# A minibinder against low molecular weight phosphotyrosine protein phosphatase

The target, a phosphatase from Dikarya: MSLKISVLFVCLGNICRSPMAEAVFRDEVQKAGVSDHFDIIDSCGTGAWHVGNLPDPRTVDVLTANGIYTEHLARKLKLTDFKKFDYVFAMDRSNLQNIKRVCPSDAKTQVALFGDYGSTGVSKIVEDPYYGGDDGFQLCYEQLVDFSRNFIQKVVR

The starting minibinder: MDELIDFVVEKLRKKGYPDEILEEFAKLVKEEGGYKDVLALYRVMFKAVVKAFKGFPNRRRDEVAFEIQQYADEYMRENGIEPV

The site centered on the target loop from Thr46 to Asn53, flanked by Leu12, Lys76, Asn98 and a second loop bearing Tyr130 and Tyr131. The binder faced it with helices 3 and 4. All structures and binding outcomes here were predicted by computation, and none was measured.

## The helical face against the target loops

The first mutation, Q69E, altered a binder glutamine in helix 4 that lay along target Gly47, Ala48 and Trp49 and hydrogen-bonded to the backbone of Thr46 and Ala48. Predicted engagement of the target waned sharply, and the starting design remained the running best. The mutant could not be placed reliably. Glutamate lacks the amide's hydrogen-bond donor, which may have mattered in this background.

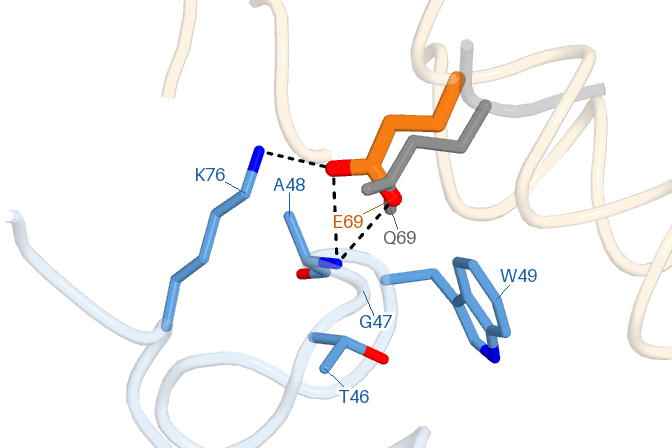
Q69E beside target Thr46, Gly47, Ala48, Trp49 and Lys76, with the old side chain gray, the new one orange and target residues blue. In every panel, a dashed line is a polar contact in that particular model; the text counts only contacts that most of the models share.

F46Y added a hydroxyl to a ring in binder helix 3 that touched target Trp49, His50 and Tyr130. In the prediction, it seemed to hurt binding. The tyrosine kept those neighbors, but binder Arg43 lost contact with target Trp49, and binder Asp62 with target Asp128. The hydroxyl may have been awkward to accommodate among the aromatic rings.

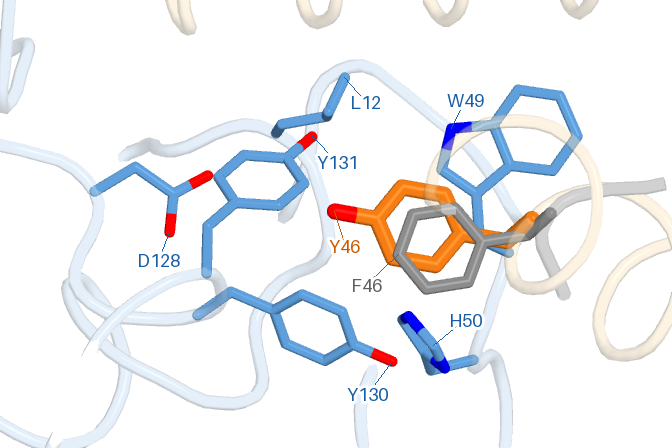
F46Y with target Trp49, His50 and Tyr130.

F66R replaced the helix 4 phenylalanine that rested against target Leu12, Thr46 and Asn98. Judged against the running best, the modelled hold was much looser. No dependable bound arrangement emerged. A flexible cation was probably a poor substitute for a ring beside a leucine, especially with target Arg101 in the vicinity.

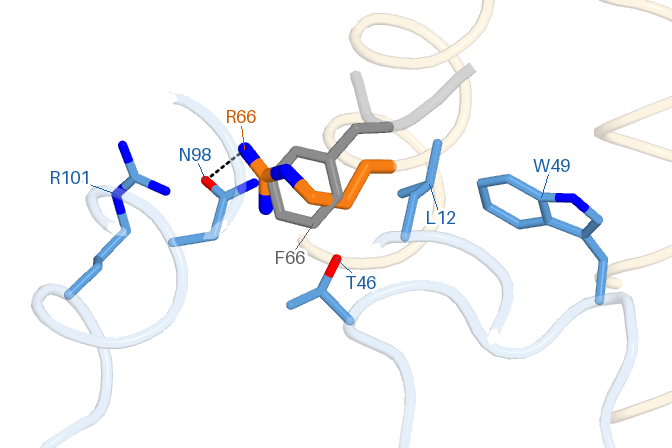
F66R with target Leu12, Thr46, Asn98 and Arg101.

F66Y put tyrosine at the same position, facing the same residues. It left the predicted hold tighter, and this mutant became the running best. The contacts were unchanged and so did not explain the gain. Plausibly the ring preserved the packing while its hydroxyl suited the polar surroundings of target Asn98.

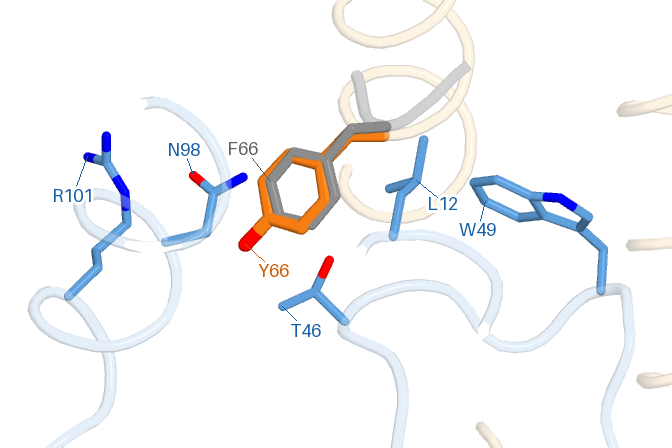
F66Y with target Leu12, Thr46 and Asn98.

## The flanks of the interface

L39G removed the helix 3 side chain that touched target Val51. Computed engagement waned. Glycine made no lasting contact, and binder Arg43 lost its hydrogen bonds to the backbone of target Trp49 and Val51. The leucine had probably secured this edge through hydrophobic contact.

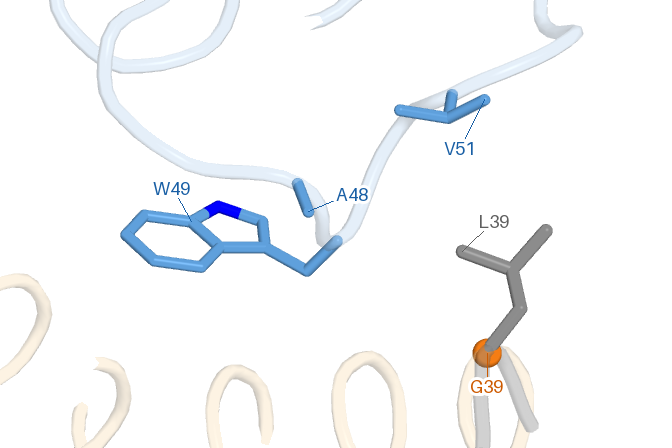
L39G with target Ala48, Trp49 and Val51.

R61K exchanged one cation for another where binder helix 4 met target Tyr131. It seemed not to matter for predicted binding and was not adopted. Lysine reached the same ring, suggesting that a long, positive side chain sufficed without arginine's guanidinium group.

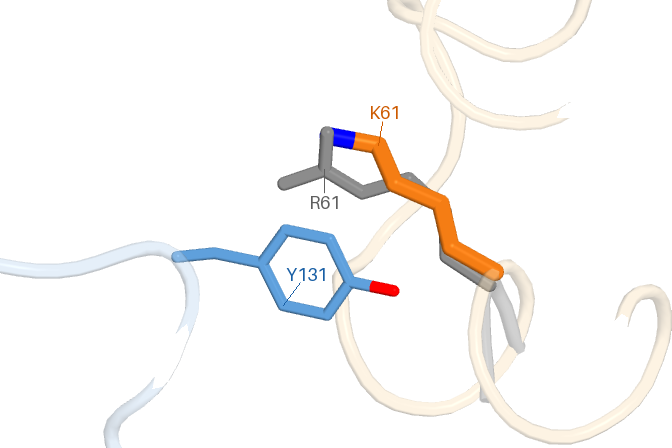
R61K beside target Tyr131.

L39A shortened the binder leucine next to target Val51 to a methyl group. The modelled hold was looser than that of the running best. Alanine also failed to reach the target steadily, and a new contact from binder Val84 to target Val51 did not compensate. Since alanine favors helices, the shared failing of glycine and alanine was more likely missing bulk than backbone flexibility.

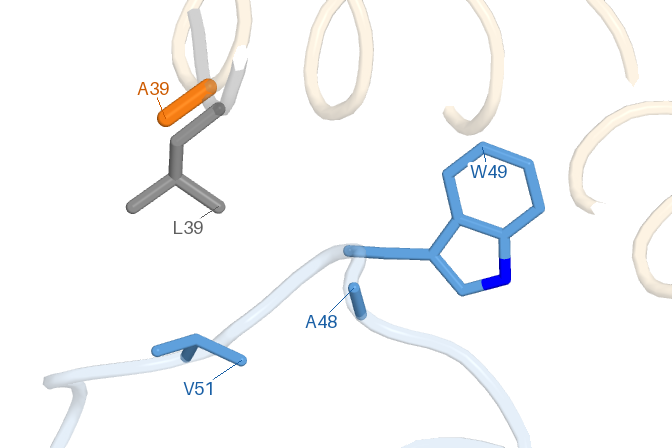
L39A with target Ala48, Trp49 and Val51.

## The polar contacts of helix 4

Q69E was next made in the Tyr66 background, where binder Gln69 touched target Gly47 and Trp49 and still bonded to the backbone of Thr46 and Ala48. It left the predicted hold about as it was and was not kept. Glutamate lost the Thr46 bond, retained the Ala48 bond and formed a salt bridge with target Lys76, perhaps an even trade. Only position 66 distinguished this mutant from the earlier Q69E, so tyrosine there may have steadied the complex enough to tolerate the exchange.

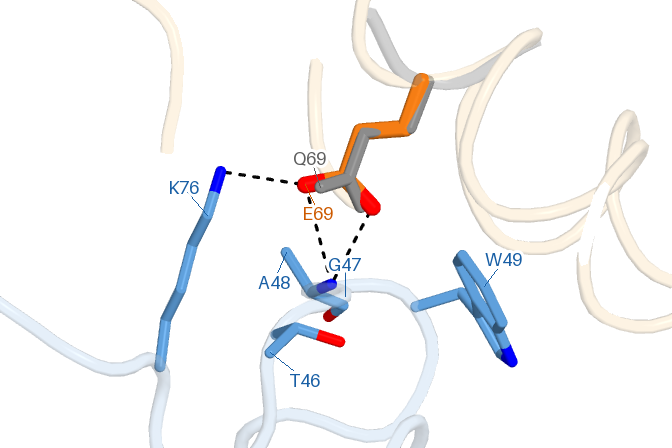
Q69E with target Thr46, Gly47, Ala48, Trp49 and Lys76.

R59T replaced a binder arginine that formed a salt bridge with target Glu127. Predicted engagement persisted essentially unchanged, and the running best stood. Threonine made no steady contact, and binder Leu39 slipped from target Val51. The salt bridge apparently contributed little, as is common for ion pairs exposed to water.

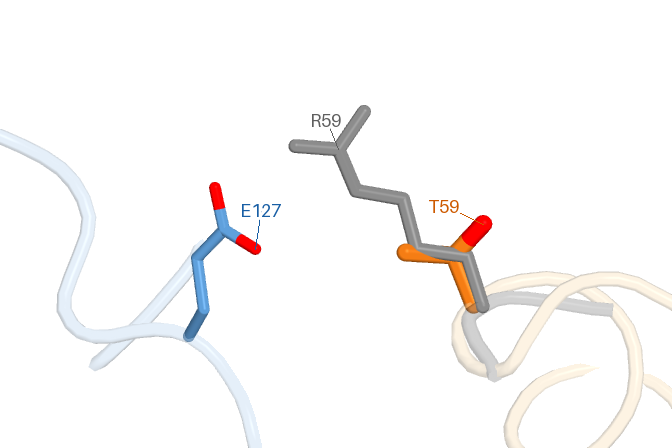
R59T beside target Glu127.

## Around the target's Tyr131 and Trp49

V49M lengthened a valine in binder helix 3 that had no persistent target contact. It seemed to help computed binding and joined F66Y in the running best. Methionine only grazed target Tyr131, but binder Val50 now met that ring, and binder Gln69 met target Ala48. The gain came despite losing the Glu127 salt bridge and the hydrogen bond from binder Asp62 to target Tyr131. The benefit may have been indirect, through a small adjustment of the helices.

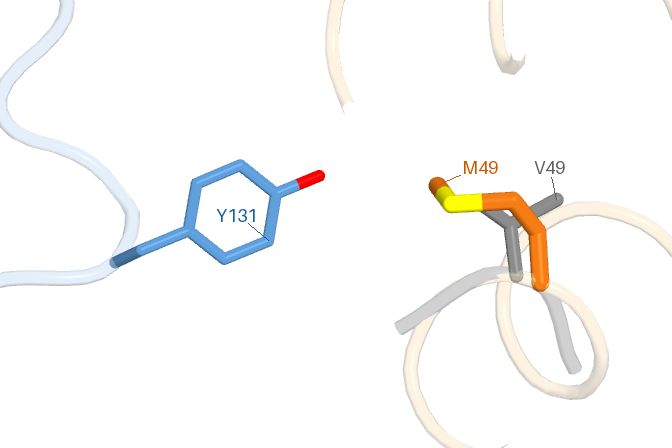
V49M beside target Tyr131.

Q69R put a long cation in place of the binder glutamine that tracked the target backbone from Thr46 to Trp49. Against the running best, the predicted hold was far looser. Arginine kept the Ala48 hydrogen bond, lost the one to Thr46 and pressed against target Lys76, while binder Tyr42 and Arg43 lost contacts with the loop. Glutamate had given up the same bond without penalty in the Tyr66 background, so bulk and repulsion from the lysine were the likelier causes.

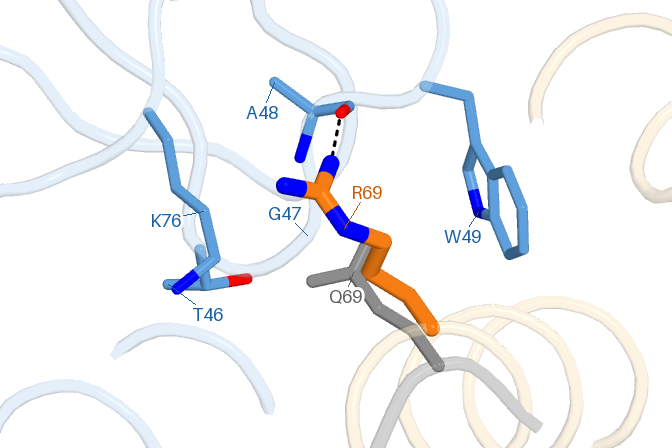
Q69R with target Thr46, Gly47, Ala48, Trp49 and Lys76.

Y66W enlarged the binder ring lying against target Leu12, Thr46 and Asn98. It left the modelled hold looser. Tryptophan touched the same residues, and binder Asp62 even regained its bond to target Tyr131, so the contacts offered no explanation. The site may simply have fitted a single ring best.

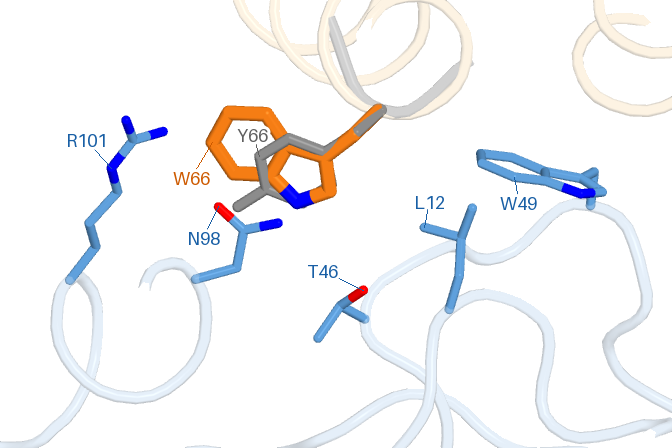
Y66W with target Leu12, Thr46 and Asn98.

I68M changed an isoleucine in binder helix 4 that had no steady contact with the target. Predicted engagement intensified greatly, and the mutation was carried forward. Both Met68 and binder Met45 now lay against target Trp49, while binder Arg43 and Ala65 lost their packing there. Arg43 gained a hydrogen bond to target Asn53, and binder Asp62 recovered its bond to target Tyr131. Unbranched, flexible and polarizable, methionine probably conformed to the indole better than isoleucine could.

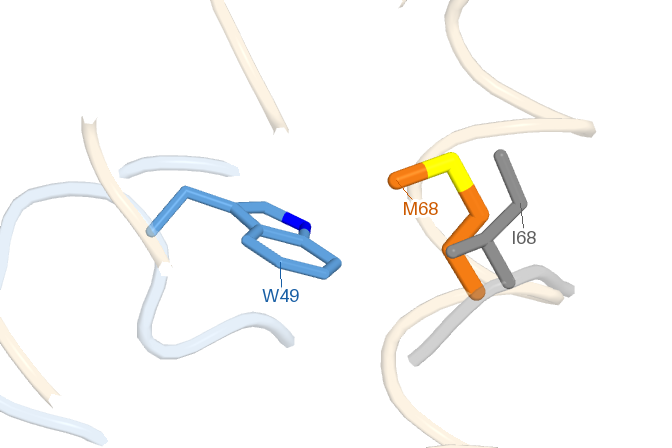
I68M beside target Trp49.

R61Q removed the charge from the binder residue adjoining target Tyr131. It seemed to hurt predicted binding severely. Glutamine still touched the ring, but binder Val50 no longer did, and binder Met45 and Arg43 parted from target Trp49 and Asn53, respectively. Lysine had been tolerated in an earlier background, which pointed to positive charge or reach as the requirement. A cation could favor the aromatic ring and offset the acidic cluster of binder Asp62 and target Asp92 and Asp128.

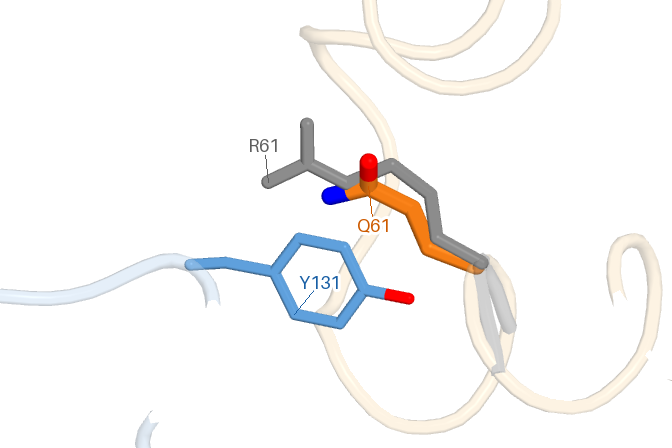
R61Q beside target Tyr131.

Y42I replaced the ring in binder helix 3 that met target Ala48 and Trp49. The computed hold was much looser than that of the running best. Isoleucine touched both residues, but binder Met45 left target Trp49, and the hydrogen bonds to target Asn53 and Tyr131 disappeared. A branched aliphatic group probably could not reproduce the broad, flat surface that organized the packing around the indole.

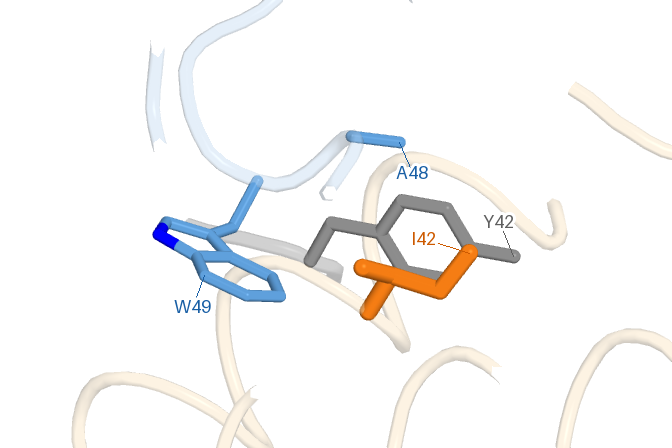
Y42I with target Ala48 and Trp49.

## The interface as a whole

The best design combined F66Y, V49M and I68M, and was predicted, with a confidently modelled interface, to bind far better than the start.

Its sequence: MDELIDFVVEKLRKKGYPDEILEEFAKLVKEEGGYKDVLALYRVMFKAMVKAFKGFPNRRRDEVAYEMQQYADEYMRENGIEPV

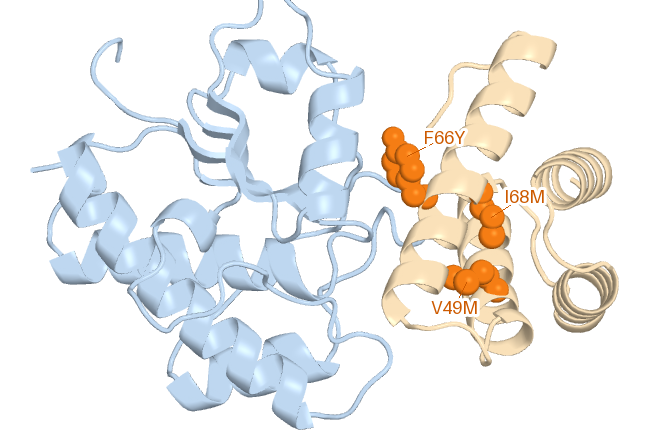
The final complex, with the target pale blue, the binder pale orange and side chains that differ from the start as orange spheres.

The predictions favored enclosing target Trp49 with aromatic residues and methionines: binder Tyr42, Met45, Phe46 and Met68. They also favored leucine's bulk at binder position 39 against target Val51, tyrosine at 66 by target Thr46 and Asn98, and a long cation at 61 beside target Tyr131. Methionine at binder position 49 helped, perhaps indirectly. Glutamine was the dependable choice at 69, with glutamate tolerated only in the Tyr66 background, and the salt bridge from position 59 appeared dispensable.

The choices the predictions disfavored were small residues at binder position 39, isoleucine at 42, a hydroxyl on the ring at 46, glutamine at 61, arginine or tryptophan at 66, and arginine at 69 near target Lys76.